Designing a nanobody against acyl carrier protein

How does a binder hold on to a surface where carboxylates sit right beside exposed nonpolar side chains? Covering the nonpolar groups is favorable, but it can also strip water from the neighboring charges, and that carries a cost. This was the problem posed by acyl carrier protein from Gammaproteobacteria.

The target sequence was: MNKNEIITNIKEKIIFEDLELSEWGHELSDIKDDTLLLSEEGLALDSVDVLDIFVGIQKEYGIDLGTITKELMEKHCQSPLTLAELVIDKCGVS

The starting nanobody was: QVQLVESGGGLVQAGGSLRLSCAASGSDFSDYDMGWYRQAPGKQRELVAVITSNGRIKYADSVEGRSTISSDNAKNTVYLQLSSLKPEDTAVYYCNAVTVSLDGPLERLEYWGQGTQVTVSS

Co-folded model of the target and the binder:
């Protein structure tokens, strides 16, 4: 898997499409690789959105993140880039 | 015990208005996404409006421009103002609250009220 392809898929499918961000007033161009997902300066997503993102990643890439905890959220759900790094780490190990 | 109690439904003429209220108790709802759904006879329950814990708002296309969702954190209450009502708006309206538990595994917690009937006559 290519890191840039994973970042793009996370931005377009896992975040923009699956969270229906167009219905919340966003455009796909609002999401950069380093866009903060939880911050008011970024997308202002909440914990419901975070759980949906992790479930979406597990489904899309066929990976098991184990117990999804607040620690996992804080460590990996900062930006599309950090989510892509998580996917690469889990797929590269299997 | 988390409870959601809807009120404000009733019979109204087409073109009229109603304000639905959802009184919430049993938890701190500042971290909840609060929403209104409706179900007409023979139809699936559908979204009407959502206000997220951080203030983002979404309306269904069928009520956009005719509805306003708002919250009063001091009263632990969320409101849905409906205007320009049509017979097609006739349904049971349900309040919904969603959060994710952060104590241990992230777990979706979802609660529903019992519903309030809105009937719009021609």
């Amino acid at each position: 898997m290519n890191k840039n392809e994973i970042i793009t898929n996370i931005k377009e499918k896992i975040i923009f499409e699956d969270l229906e961000l167009s219905e919340w007033g966003h455009e796909l161009s609002d999401i950069k690789d380093d866009t903060l997902l939880l911050s008011e300066e970024g997308l202002a997503l909440d914990s419901v959105d975070v759980l949906d993102i992790f479930v979406g990643i597990q489904k899309e890439y066929g990976i098991d993140l184990g117990t999804i905890t607040k620690e996992l959220m804080e460590k990996h759900c900062q930006s599309p880039l950090t989510l892509a790094e998580l996917v690469i780490d889990k797929c590269g190990v299997s | 015990q988390v409870q959601l109690v809807e009120s404000g439904g009733g019979l109204v003429q087409a073109g009229g208005s109603l304000r639905l209220s959802c009184a919430a108790s049993g938890s701190d709802f500042s971290d909840y996404d609060m929403g209104w759904y409706r179900q007409a006879p023979g139809k699936q329950r559908e979204l009407v409006a959502v206000i997220t814990s951080n203030g983002r708002i979404k309306y269904a296309d069928s009520v956009e421009g005719r509805s306003t969702i708002s919250s009063d954190n001091a009263k632990n209450t969320v409101y849905l103002q409906l205007s320009s009502l049509k017979p097609e708006d006739t349904a049971v309206y349900y309040c919904n609250a969603v959060t994710v538990s952060l104590d241990g595994p992230l777990e979706r917690l979802e609660y529903w009220g019992q519903g309030t009937q809105v009937t719009v006559s021609s």

All structures and outcomes here were computed rather than measured, so experiments might tell a different story. Residues are numbered sequentially along each chain, not by an antibody scheme.

In the starting model, the binder's CDR2 loop gathered around target Trp24, while CDR3 lay across target Ser47, Val48 and Leu51 and reached the stretch from Thr67 to Lys70. Each trial mutated the best binder so far, the incumbent, and only an improvement was carried forward.

Trial 1 combined p.Ile57Phe and p.Lys58Gly in CDR2. Ile57 only grazed target Trp24, whereas Lys58 formed a salt bridge with target Glu20 and rested against Glu23 and Trp24. In predicted binding, the advantage went to the incumbent by a wide margin. Both new residues merely brushed Trp24. Losing the lysine's contacts probably hurt, although the two mutations were not separated.

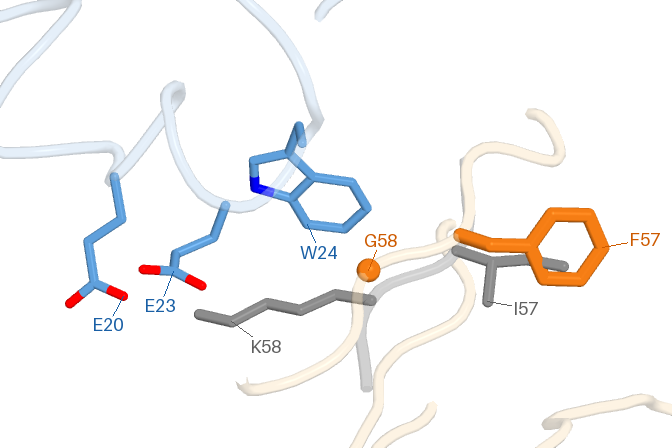
The mutations p.Ile57Phe and p.Lys58Gly, with old side chains gray, new ones orange, and target Glu20, Glu23 and Trp24 blue. Each close-up shows one of several predicted models, with close polar atoms joined by dashes; the text follows the consensus of the predictions, so the two can differ.

Trial 2 paired p.Gly104Arg with p.Leu106Arg in CDR3. Gly104 skimmed target Ile68, Thr69 and Lys70, while Leu106 lay against all three and made a backbone-to-backbone hydrogen bond with Ile68. This binder was predicted to underperform the incumbent badly. Arg104 found no lasting partner, and Arg106 touched Ile68 without the hydrogen bond. Either arginine might have unseated the loop.

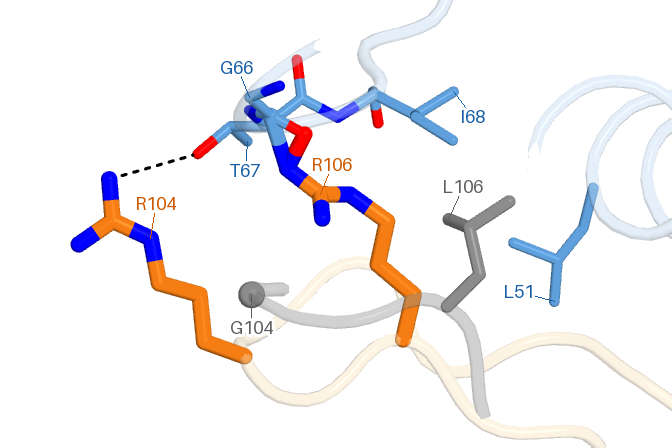
The mutations p.Gly104Arg and p.Leu106Arg near target Leu51, Thr67 and Ile68, with the old binder laid onto the new pose.

Trial 3 introduced p.Val98Tyr in CDR3, where the valine leaned on target Val48. The computed call was plainly worse. Tyr98 kept that contact, binder Val100 gained a backbone hydrogen bond to target Ser47, and binder Leu102 settled against target Ser47 and Met73, while binder Leu106 left target Lys70. These contacts did not readily explain the decline.

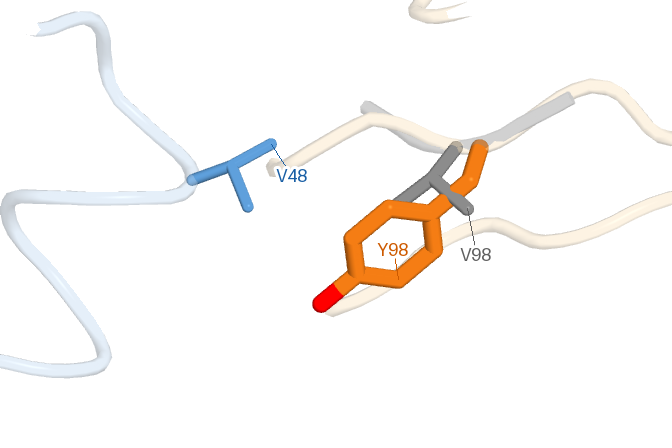
The mutation p.Val98Tyr beside target Val48.

Trial 4 made p.Ile57Pro, at the CDR2 position that lightly touched target Trp24. Judged against the incumbent, it conferred greatly diminished predicted binding. Proline touched Trp24 just as lightly, so the cause may have lain in the backbone, which proline constrains and deprives of an amide hydrogen.

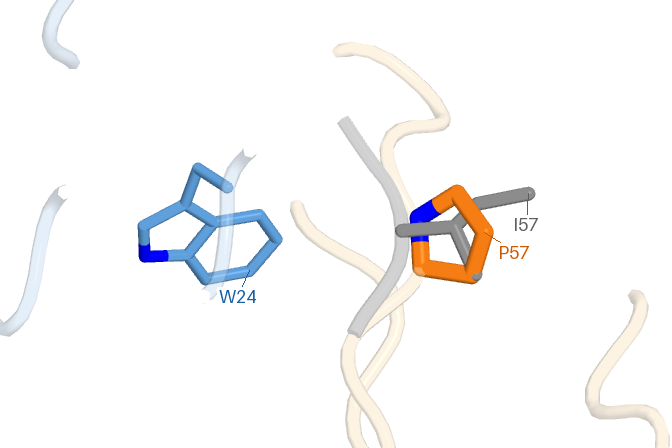
The mutation p.Ile57Pro beside target Trp24.

Trial 5 tested p.Leu102Phe in CDR3, where the leucine just reached target Ser47, Lys70 and Met73. Modelled affinity decreased relative to the incumbent. The ring pressed against all three, and binder Ser53 gained a hydrogen bond to target Asp46, but binder Leu106 lost its contact with Lys70. Perhaps the larger side chain made room for itself at the loop's expense.

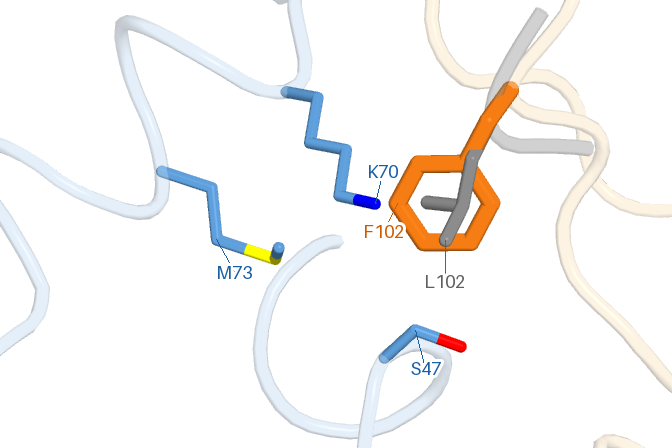
The mutation p.Leu102Phe among target Ser47, Lys70 and Met73.

Trial 6 made p.Leu106Thr, replacing the leucine that lay along target Ile68 to Lys70 and hydrogen-bonded to the Ile68 backbone. The predicted advantage went heavily to the incumbent. The variant could not be placed reliably on the target. Threonine is polar and branches next to the backbone, which might have disturbed the pairing of the two main chains.

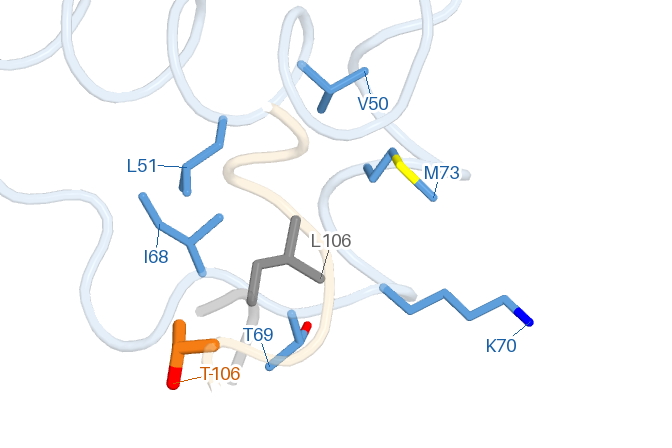
The p.Leu106Thr variant laid onto the earlier pose, near target Leu51, Ile68, Thr69 and Lys70.

Trial 7 introduced p.Glu107Phe in CDR3, where the glutamate had only glancing contact with target Leu51. This binder underperformed the incumbent in predicted binding. The phenylalanine's contact was equally faint, suggesting that a well-solvated charge had been traded for a ring with little to bury itself against.

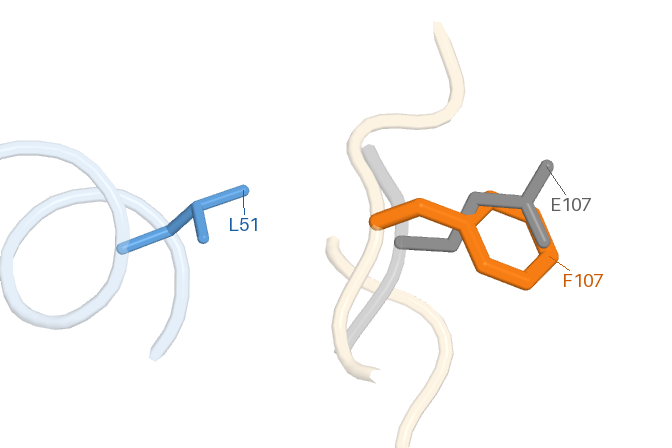
The mutation p.Glu107Phe beside target Leu51.

Trial 8 tested p.Gly104Glu, at the glycine that skimmed target Ile68 to Lys70. The computed call was far worse, and no dependable binding arrangement emerged. Since variants with either charge here had fared badly, the loop may have needed glycine's small size or backbone freedom.

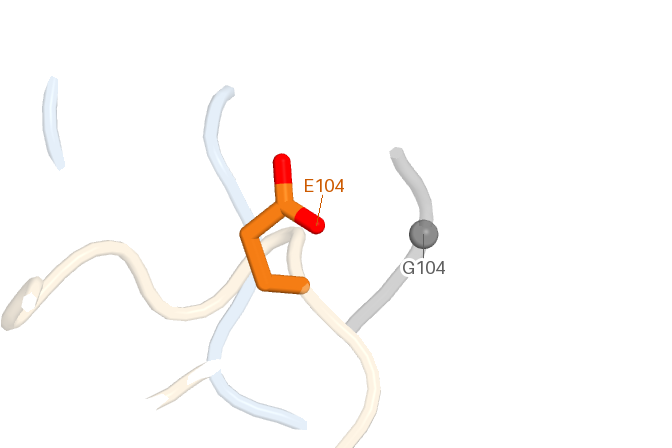
The p.Gly104Glu variant laid onto the earlier pose, with no target residue close enough to draw.

Trial 9 combined p.Thr52Asp and p.Asn54Arg in CDR2. Thr52 sat against target Trp24, and Asn54 hydrogen-bonded to the backbone of target Ala44. Judged against the incumbent, the pair conferred essentially no change in predicted binding and was not kept. Arg54 formed a salt bridge with target Glu40, hydrogen-bonded to the backbones of Leu38 and Leu45, and rested on Ala44, while binder Ser53 gained a hydrogen bond to target Asp46. However, Asp52, still against Trp24, brought negative charge close to target Asp46 and Asp49, and binder Val98 lost target Val48. Gains and losses plausibly cancelled.

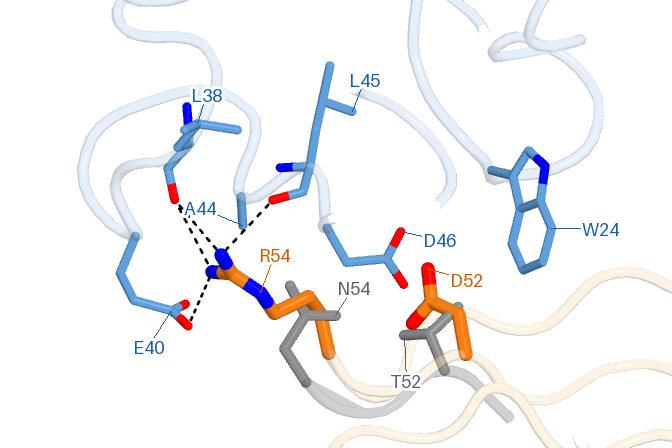
The mutations p.Thr52Asp and p.Asn54Arg among target Trp24, Leu38, Glu40, Ala44, Leu45 and Asp46.

Trial 10 made p.Arg108Gly in CDR3, where the arginine brushed target Val48 and Leu51. Predicted affinity fell sharply from that of the incumbent, and the variant's placement was uncertain. Such light contacts hardly explained this, but losing a positive charge near an acidic target, or loosening the loop, could have contributed.

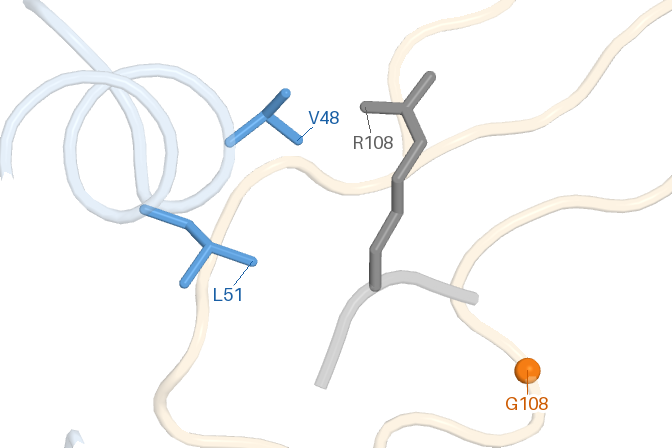
The p.Arg108Gly variant laid onto the earlier pose, near target Val48 and Leu51.

Trial 11 tested p.Val100Ser in CDR3, where the valine nestled among target Ser47, Val48 and Leu51. In modelled binding, the incumbent held a large advantage. Serine made no stable contact, and the binder sat differently on the target. The valine probably served as a nonpolar anchor that a small hydroxyl side chain could not replace.

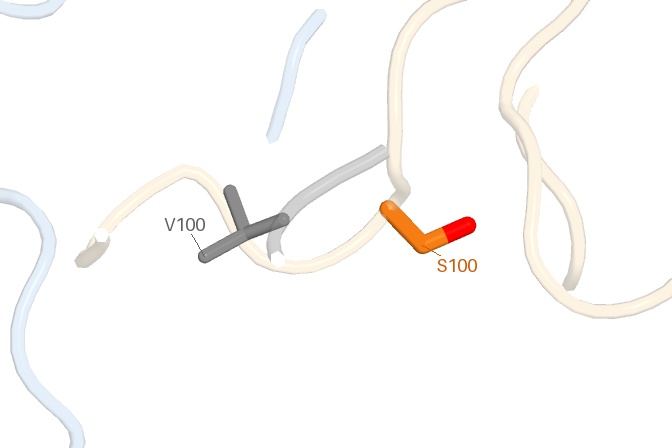
The mutation p.Val100Ser, with the old binder laid onto the new pose and no target residue close enough to draw.

Trial 12 introduced p.Lys58Arg, at the lysine that paired with target Glu20 and lay against Glu23 and Trp24. This binder was predicted to outperform the incumbent, and it took over that role. Arginine had the same partners, so the contacts alone offered no explanation. Its flat guanidinium group may have suited a carboxylate and a neighboring aromatic ring better.

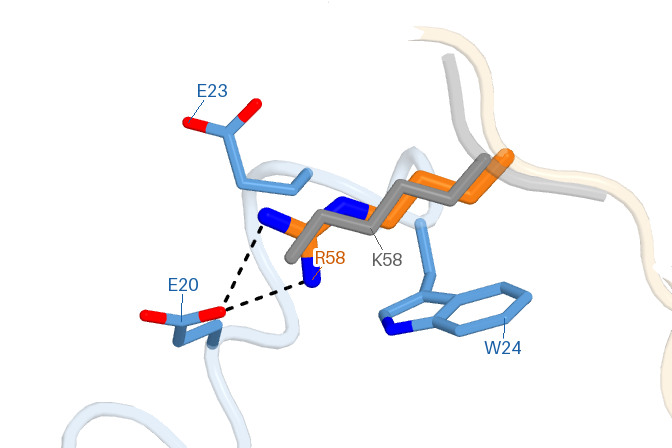
The mutation p.Lys58Arg among target Glu20, Glu23 and Trp24.

Trial 13 paired p.Phe29Ile with p.Asp33Arg in CDR1. Phe29 had no persistent contact with the target, and Asp33 sat near the like charge of target Asp46. The computed call was better, and both mutations were carried forward. Arg33 formed salt bridges with target Asp46 and Asp49 and leaned on Val48, while position 29 remained unengaged. Turning repulsion into attraction was the likely reason, although neither mutation was tested alone.

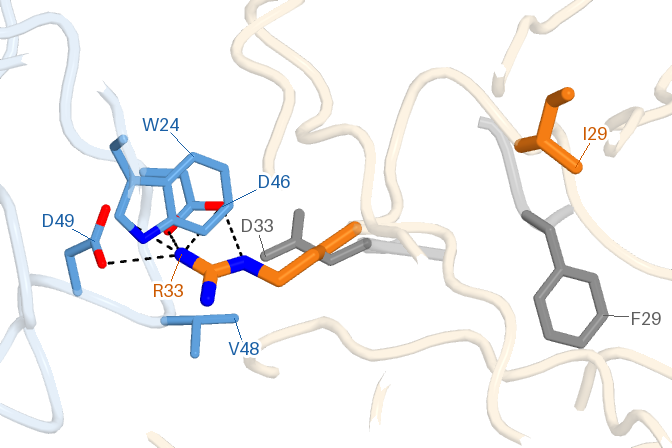
The mutations p.Phe29Ile and p.Asp33Arg, with target Trp24, Asp46, Val48 and Asp49.

Trial 14 made p.Leu106Ala, trimming the residue that lay along the target loop at Ile68 and paired with its backbone. Judged against the incumbent, it conferred no real change in expected binding, so leucine stayed. Alanine preserved both the hydrogen bond and the packing with Ile68, and binder Leu102 gained contact with target Met73. Set beside the threonine and arginine variants, this suggested that backbone pairing mattered more than side-chain bulk.

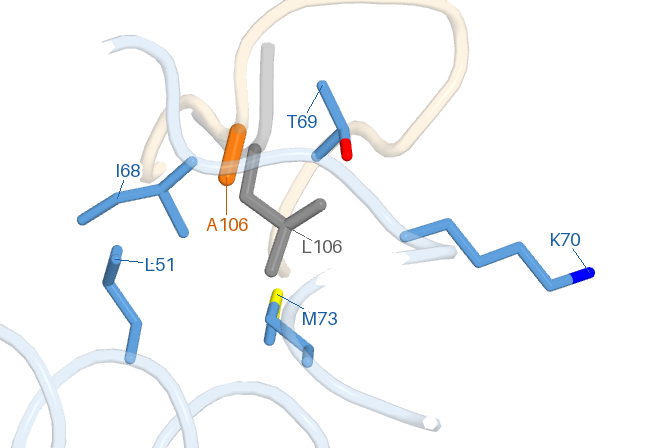
The mutation p.Leu106Ala among target Leu51, Ile68, Thr69, Lys70 and Met73.

Trial 15 returned to p.Val98Tyr, replacing the valine against target Val48 in a binder that now carried Ile29, Arg33 and Arg58. Predicted affinity increased over the incumbent, and the mutation was kept. As before, Tyr98 contacted Val48, binder Val100 gained a backbone hydrogen bond to target Ser47, and binder Leu102 met target Ser47 and Met73. This time no contact was lost. The intervening mutations apparently changed how well tyrosine fitted, perhaps through Arg33, which also touched Val48.

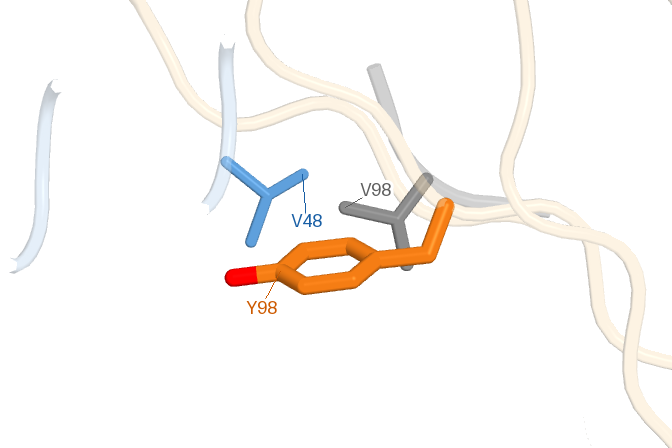
The mutation p.Val98Tyr next to target Val48.

Trial 16 tested p.Val50Gln in the binder's CDR2, where the valine rested on target Trp24. In predicted binding it was a tie, and the incumbent stayed. Glutamine rested on the same ring, suggesting that its methylene groups could stand in for valine.

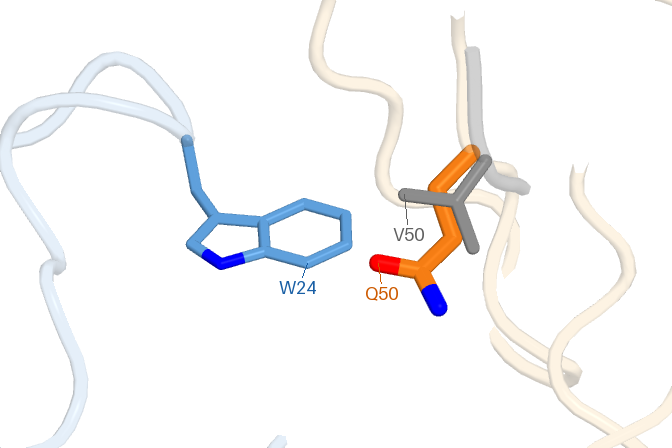
The mutation p.Val50Gln beside target Trp24.

The best design was therefore that of trial 15, carrying p.Phe29Ile, p.Asp33Arg, p.Lys58Arg and p.Val98Tyr. It was predicted to bind far better than the starting nanobody, and its interface was modelled with confidence.

Its sequence was: QVQLVESGGGLVQAGGSLRLSCAASGSDISDYRMGWYRQAPGKQRELVAVITSNGRIRYADSVEGRSTISSDNAKNTVYLQLSSLKPEDTAVYYCNAYTVSLDGPLERLEYWGQGTQVTVSS

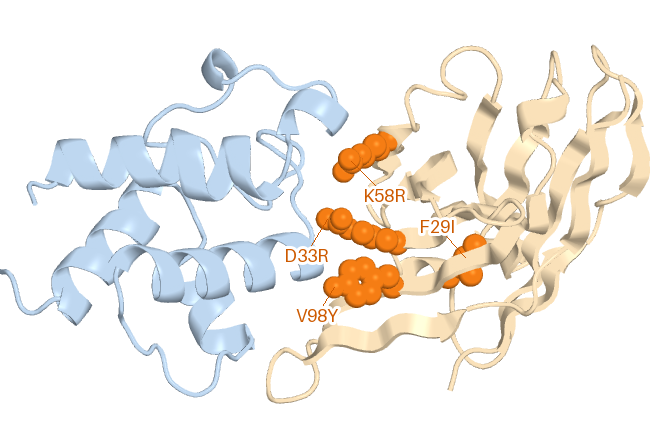
The whole final complex, with the target pale blue, the binder pale orange, and side chains that differ from the start as orange spheres.

So what did this target want from a binder? The predictions favored arginines facing its carboxylates: binder Arg33 at target Asp46 and Asp49, Arg56 at Asp49, Arg58 at Glu20 and, in the final model, Arg108 at Asp52. They favored covering target Trp24 with binder positions 50, 52, 56 and 58, with either valine or glutamine at 50. In CDR3, they favored nonpolar Val100 against target Val48 and Leu51, leucine at 102, glycine at 104, and leucine or alanine at 106 to pair with the backbone of target Ile68. Tyrosine at 98 was favored only once the CDR1 and CDR2 mutations were present.

The predictions argued against proline at binder position 57, serine at 100, threonine at 106, glycine at 108 and phenylalanine at 102 or 107, and, less directly, against acidic side chains near target Asp46 and Asp49. Extra contacts alone did not ensure better predicted binding, and a mutation's worth could depend on the residues around it.